Scientist: The target is a bacterial GH16 domain-containing protein, possibly just one domain of it, and the binder is a nanobody.

Target sequence: MRSAQILGIAFVSSIAFAPLAEAKSVSFSGYQWEVRGGQGGPGPNTWDDRNAWVDANGYLHLKIAWRNGRWTAAEVYMPQQRLGFGTYQFKVIGRPDLFDDNVVLGLFNYTRPDVGPDATNEIDIEFAKWGGSQPQMGNWAVYPAVTGIPYSHQAYPISLGGTYSTHRFQWSSSQVFFQALHGHQDGNVNQMASWLFNPPDSVQRVPQNPLPVHMNFWLFQGRAPKNGQEAEVVIAEFKFTPAP

Starting nanobody: QVQLVESGGGSVQAGGSLRLSCAASGSTSSVYVMGWFRQAPGKEREGVAALITPIDFPYYANSVKGRFTVSLDNAKNTVYLQMNSLKPEDTALYYCAAKKSSGVVQLRASNFDYWGQGTQVTVSA

Predicted starting complex, target first:
Amino acid sequence: MRSAQILGIAFVSSIAFAPLAEAKSVSFSGYQWEVRGGQGGPGPNTWDDRNAWVDANGYLHLKIAWRNGRWTAAEVYMPQQRLGFGTYQFKVIGRPDLFDDNVVLGLFNYTRPDVGPDATNEIDIEFAKWGGSQPQMGNWAVYPAVTGIPYSHQAYPISLGGTYSTHRFQWSSSQVFFQALHGHQDGNVNQMASWLFNPPDSVQRVPQNPLPVHMNFWLFQGRAPKNGQEAEVVIAEFKFTPAP
Amino acid sequence: QVQLVESGGGSVQAGGSLRLSCAASGSTSSVYVMGWFRQAPGKEREGVAALITPIDFPYYANSVKGRFTVSLDNAKNTVYLQMNSLKPEDTALYYCAAKKSSGVVQLRASNFDYWGQGTQVTVSA
């Protein structure tokens, strides 16, 4: 006799709640970062909090991994801090010039509901070929401060002689200046490319409010890497220098 | 049209200094980048330094960092390349170049629209 005893109070057992899981957090470059989990855009992707971690050297790893029959991606973001005008510098270890056509690395700031909707208030450094539709791997974008204005974007070729590169944007109320440089450095040496976005209507086309920083490593349209291989990139340092 | 005229080349011993000038004339108000390139015998032309003029922002090839300085005199429409601690490997024909269009800047010859005729720099051991 197996009684399916409906523990009416098995509802009591079922109300023995699993504790609410605290979101994973990491310390990197002197900031606190939340590690994303769950399903959602861009893509969409499955975000797995095991795909981002800080190693013994203090370096942030972002991984695209095959886990339990599905592809998973990584994102970290500032849960509370918002950074304003200044220089945003990312030191990268890896070969973003050789990423699979479906792989995307994003180093960016991003809007929040109190600032503006999606497709506004965003400054991007991205490495992507968007599924192979674009021949250049390098991408820079500025999303406007207001709705109804299209974003501005530049693609550029990137070819690394090694695994170390430095990527920046300098943000003011009137402009955004992007740089891509060979090697890890704080200076302006061996630059691969730059772009000055200085529109005359800057109050509308350049973000005007402090924003949180995000870093993500994900699959374009949620599609598997074409080569079927996992991918990993390392961010050795994020440095913010406030404008005077 | 933009015309570029370089001057200040010459011969110097290793460790010495030279200052190159590039005078720009014509439709100069819309010049976006002023750059310096060089070409040694048997080599391809390479970027040395550039200045993004709207923001007075210089940048340099790794081989010249800390030794060369690019600057602009807006009143004279003249860009300078101050070359210090010169080495024999700096021997080349030096060209001034200008880019008028905004957009992505790379220190590559194909990115520049206007060129000077060049000035020779020779550094002896």

Where does the nanobody sit?

Colleague: Against target strands bearing Trp140, Tyr156, Phe177, Ser194 and Leu196, and a loop spanning Asn188 to Asn190. Numbering is sequential along each chain, with no antibody scheme. Structures and outcomes alike are computed rather than measured, with each swap's effect inferred from how a model rates the interface.

Scientist: In the binder's CDR3, Val104 touches target Trp140, Gln154 and Tyr156, while Gln106 meets Pro157 and Ala193 and hydrogen-bonds to the Met192 backbone. What about Val104 to Tyr with Gln106 to Leu?

Colleague: Predicted binding is essentially unchanged, so the start remains the running best. Tyr104 trades Trp140 for Pro157 and adds a backbone hydrogen bond to Gln154, while Leu106 keeps its neighbours but loses the Met192 bond. Gains and losses may cancel.

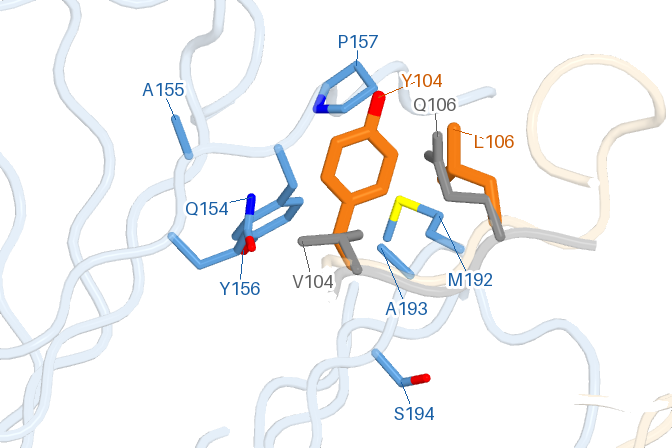
Val104 to Tyr and Gln106 to Leu near target Gln154, Tyr156 and Pro157, with old side chains gray, new ones orange and target residues blue. Dashes in these pictures mark polar contacts in a single prediction; only those that persist from model to model count as bonds in the text.

Scientist: And Val104 to Glu alone, beside target Trp140 and Tyr156?

Colleague: That design is far less likely to bind, by the model, and is dropped. No reliable pose emerges, plausibly because burying a charge among aromatic rings is costly.

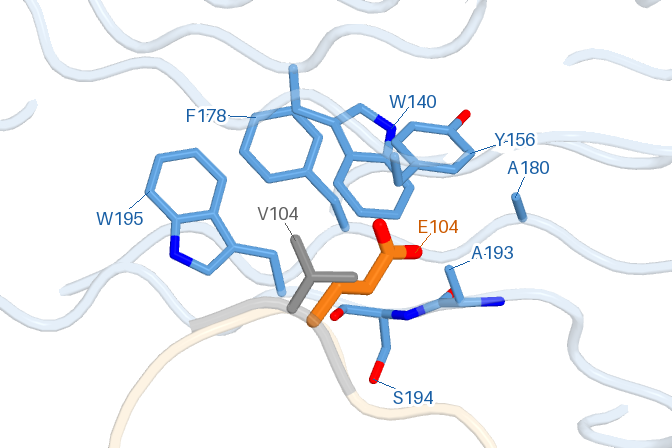
Val104 to Glu, laid onto the earlier design's pose, near target Trp140, Tyr156 and Trp195.

Scientist: CDR1's Tyr32 touches target Leu196 and hydrogen-bonds to its backbone, and CDR2's Tyr59 lies against Asn188 and Gln191. What do Tyr32 to Asn and Tyr59 to Ile do?

Colleague: The modelled interface improves, making this the running best. Asn32 has no lasting target contact, and Ile59 keeps only Gln191. Those losses don't explain the gain, and neither swap can be credited alone.

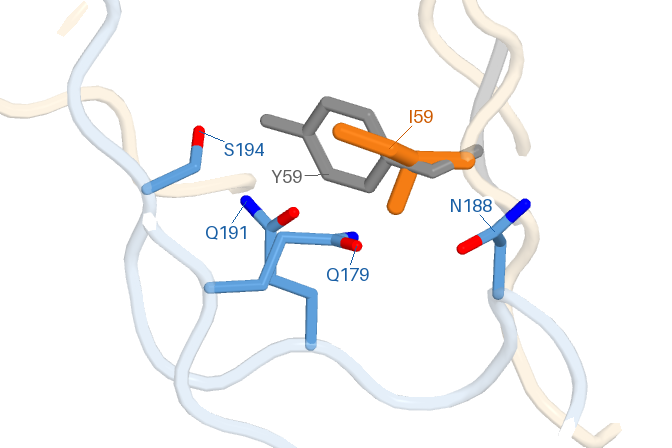
Tyr59 to Ile near target Asn188 and Gln191.

Scientist: From there, what about Val104 to Ile, against target Trp140, Gln154 and Tyr156?

Colleague: Predicted binding stays about level, so valine remains. Ile104 keeps those contacts and reaches target Trp195, while binder Asn62 picks up target Val189. The site seems to accept a larger hydrophobic group without rewarding it.

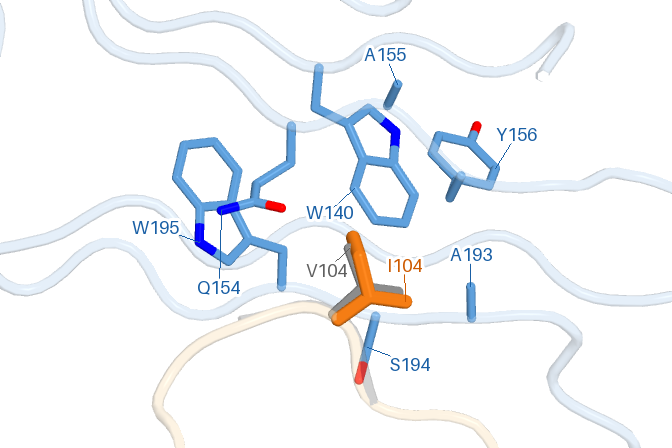
Val104 to Ile among target Trp140, Tyr156 and Trp195.

Scientist: Binder Val105 hydrogen-bonds to target Ser194, backbone to backbone. What happens with Val105 to Ser?

Colleague: It is predicted to destabilize the complex severely and is discarded. The model cannot place the nanobody reliably. Serine has the same backbone groups, but valine's branched, nonpolar side chain may favor the extended shape needed for pairing and shield it from water.

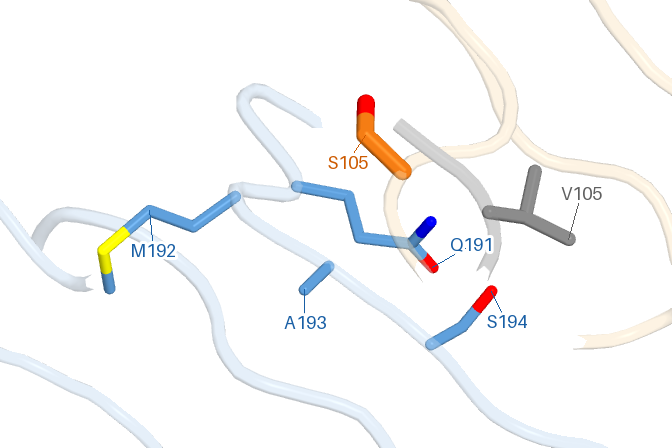
Val105 to Ser near target Met192, Ala193 and Ser194.

Scientist: In CDR2, Ile52 rests on target Phe177, and Ile55 on Phe177 and Leu196. How about Ile52 to Met with Ile55 to Gln?

Colleague: Predicted binding is sharply reduced, so both isoleucines stay. There is no dependable pose. Flexible methionine and polar glutamine may cover this hydrophobic patch poorly, though either could be responsible.

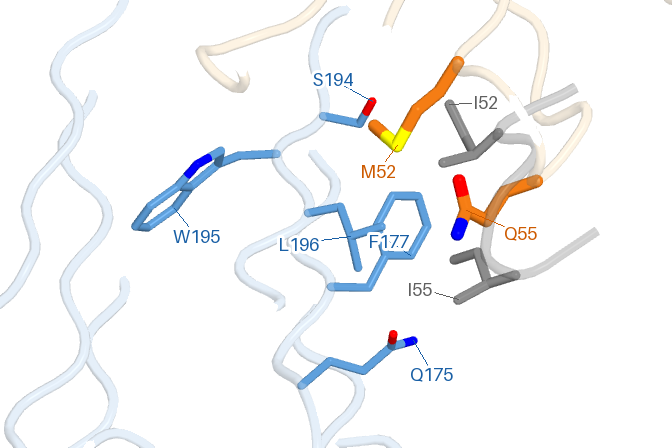
Ile52 to Met and Ile55 to Gln near target Phe177 and Leu196.

Scientist: CDR1's Met34 makes no consistent contact with the target. What does Met34 to Phe do?

Colleague: Predicted binding is improved, and this becomes the running best. Phe34 doesn't engage the target either, so contacts offer no explanation. This position usually faces the nanobody's core, where a ring might steady the loops.

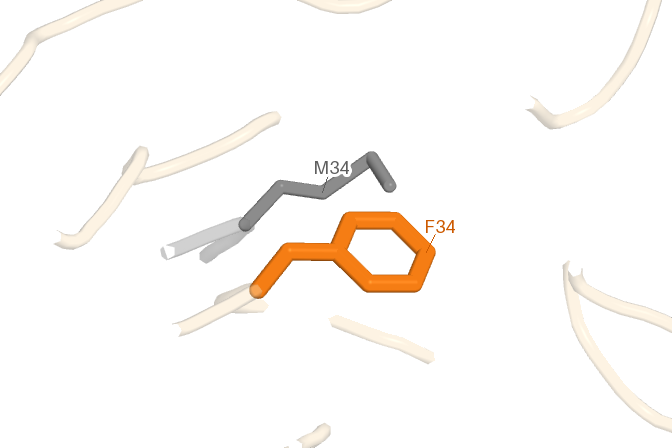
Met34 to Phe, with no target residue close enough to draw.

Scientist: Binder Pro54 touches target Leu196, beside Ile55 on Phe177 and Leu196. What comes of Pro54 to Leu with Ile55 to Leu?

Colleague: The modelled interface deteriorates greatly, and the running best stands. The leucines touch the same target residues, so the cause isn't evident. Losing proline's rigidity or isoleucine's branching pattern may disturb the loop's shape.

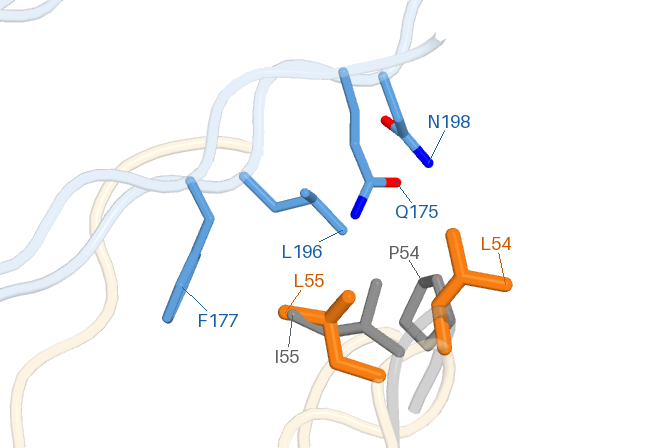
Pro54 to Leu and Ile55 to Leu near target Phe177 and Leu196.

Scientist: What about Ile52 to Leu, at target Phe177, together with Val105 to Gln, at the pairing with target Ser194?

Colleague: By the model, binding becomes much less likely, and neither swap is kept. The pose is uncertain. The serine result makes losing Val105 a plausible cause, but leucine may also fit Phe177 poorly.

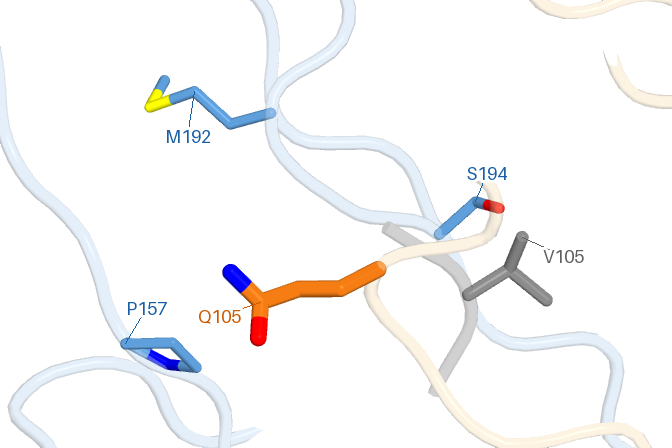
Val105 to Gln near target Pro157, Met192 and Ser194.

Scientist: CDR2's Phe57 contacts target Phe177, Gln179 and Asn188, while CDR3's Arg108 has no regular target partner. What follows from Phe57 to Val and Arg108 to Lys?

Colleague: The pair is predicted to stabilize the complex and joins the running best. Val57 keeps only Phe177, and Lys108 remains unengaged. Binder Pro58 gains a backbone hydrogen bond to target Asn188, and binder Tyr60 regains the backbone pairing with Asn188 seen at the start. A smaller residue at 57 may let the chains approach, although the swaps aren't separated.

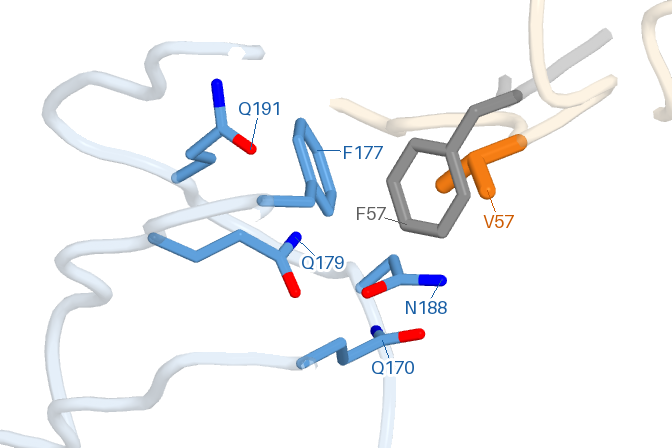
Phe57 to Val near target Phe177, Gln179 and Asn188.

Scientist: Binder Ile52 still meets target Phe177, and Ile59 meets Gln191. How do Ile52 to Val and Ile59 to Lys fare?

Colleague: Predicted binding falls steeply, so both are rejected. With no trustworthy pose, the reasons are tentative: valine may fall short of Phe177, or lysine may bring charge into a partly buried spot.

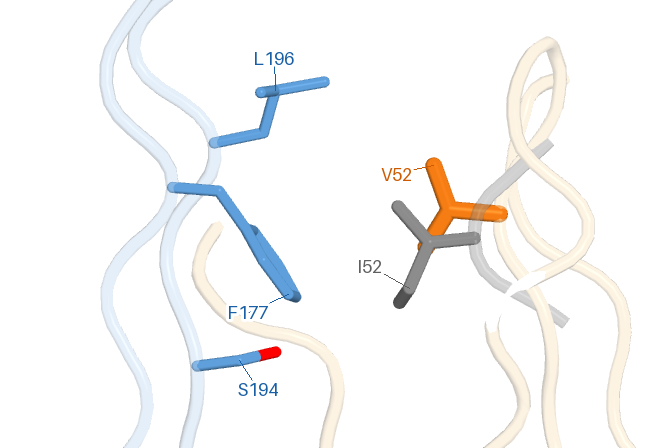
Ile52 to Val, laid onto the earlier design's pose, near target Phe177 and Leu196.

Scientist: Take Ile55 to Val, at target Phe177 and Leu196, with Gln106 to Arg, at target Pro157, Ala193 and the Met192 backbone. What happens?

Colleague: Predicted binding is reduced, though less drastically, and the running best holds. Val55 retains its partners, but Arg106 keeps only Ala193. The lost hydrogen bond and Pro157 contact may matter, as may valine's smaller surface.

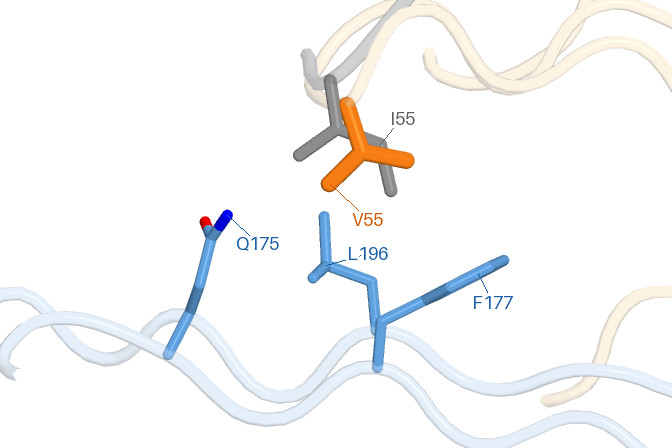
Ile55 to Val near target Phe177 and Leu196.

Scientist: And Val31 to Ile, at a CDR1 position without persistent target contact?

Colleague: The modelled interface is about the same, and valine stays. Ile31 finds no stable partner either, so the extra carbon probably has little to act on.

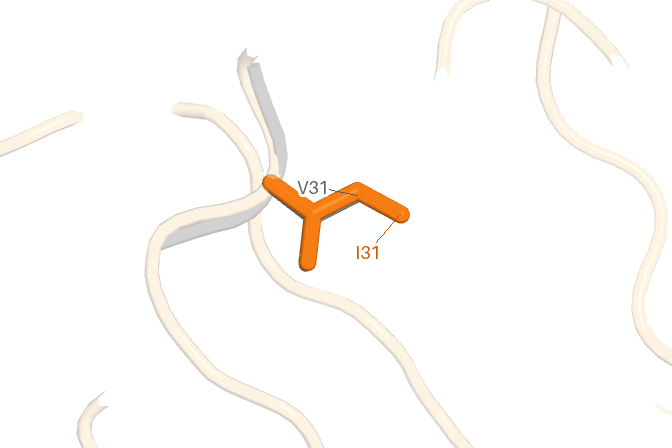
Val31 to Ile, with no target residue near enough to show.

Scientist: What about Ile59 to Leu, beside target Gln191, plus Val105 to Gly, opposite target Ser194?

Colleague: Together they are predicted to destabilize the complex greatly and are set aside. No convincing pose forms. Glycine's flexibility could loosen the backbone pairing, consistent with the other replacements of Val105, but Leu59 may contribute.

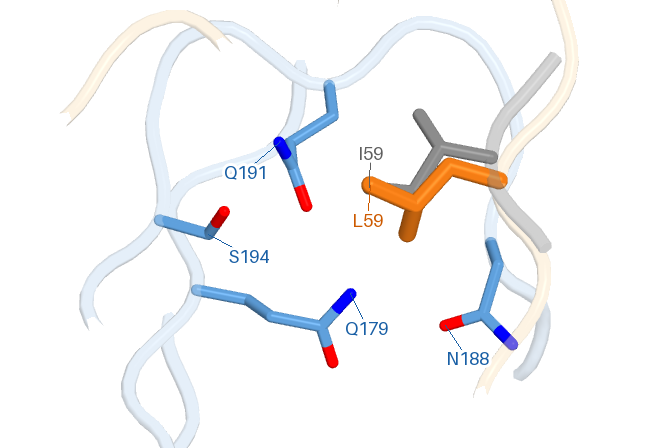
Ile59 to Leu near target Asn188 and Gln191.

Scientist: CDR3's Ser102 only grazes target Trp195 and Leu196. How does Ser102 to Ile do alongside Ile59 to Val, at target Gln191?

Colleague: Predicted binding is greatly reduced, and neither is carried forward. Val59 touches both Asn188 and Gln191, while Ile102 holds no consistent contact. That hardly explains so large a drop, though isoleucine might distort CDR3.

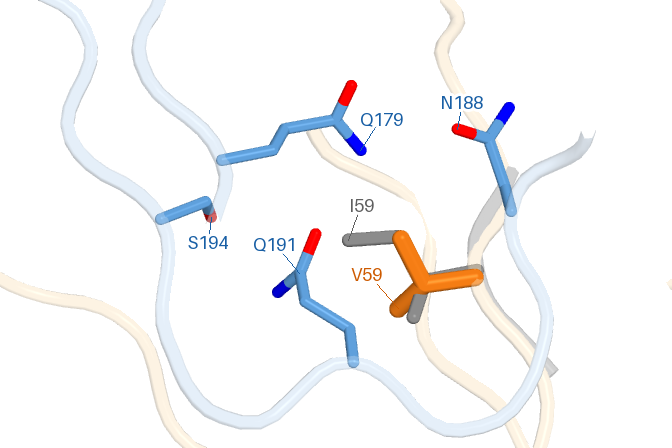
Ile59 to Val near target Asn188 and Gln191.

Scientist: Which design is best overall?

Colleague: The one combining Tyr32 to Asn, Met34 to Phe, Phe57 to Val, Tyr59 to Ile and Arg108 to Lys. Its predicted binding is much improved over the start, and its interface is confidently modelled.

Final nanobody: QVQLVESGGGSVQAGGSLRLSCAASGSTSSVNVFGWFRQAPGKEREGVAALITPIDVPIYANSVKGRFTVSLDNAKNTVYLQMNSLKPEDTALYYCAAKKSSGVVQLKASNFDYWGQGTQVTVSA

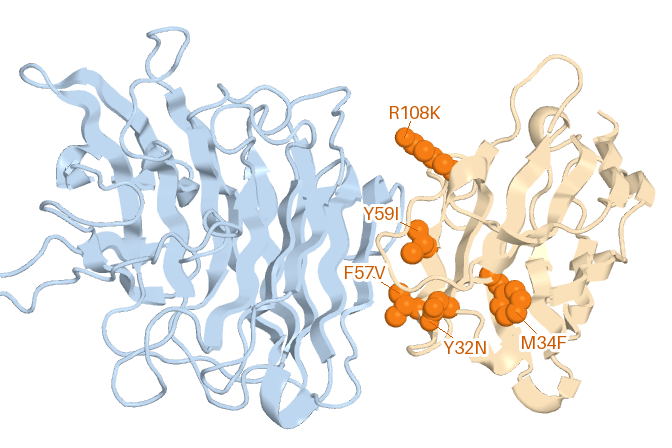
The whole final complex, with the target pale blue, the binder pale orange and side chains that differ from the start as orange spheres.

Scientist: So what does this target want from a binder?

Colleague: The predictions favor hydrophobic contact supported by backbone hydrogen bonds. In CDR2, that means Ile52, Pro54, Ile55 and a compact Val57 over target Phe177 and Leu196, with Ile59 against Gln191. The backbones of binder Pro58 and Tyr60 hold the target's Asn188 loop, helped by framework Asn62 and Lys65 at target Val189.

In CDR3, they favor a hydrophobic or aromatic residue at 104 beside target Tyr156, valine at 105 pairing with Ser194, and glutamine at 106 reaching Met192, though leucine is tolerated there alongside Tyr104. Away from the interface, they prefer phenylalanine at binder position 34.

The clearest things to avoid are glutamate at 104 and serine at 105. Even conservative replacements of Ile52, Ile55 or Ile59 look risky, as does losing Pro54, although that evidence comes entirely from paired swaps.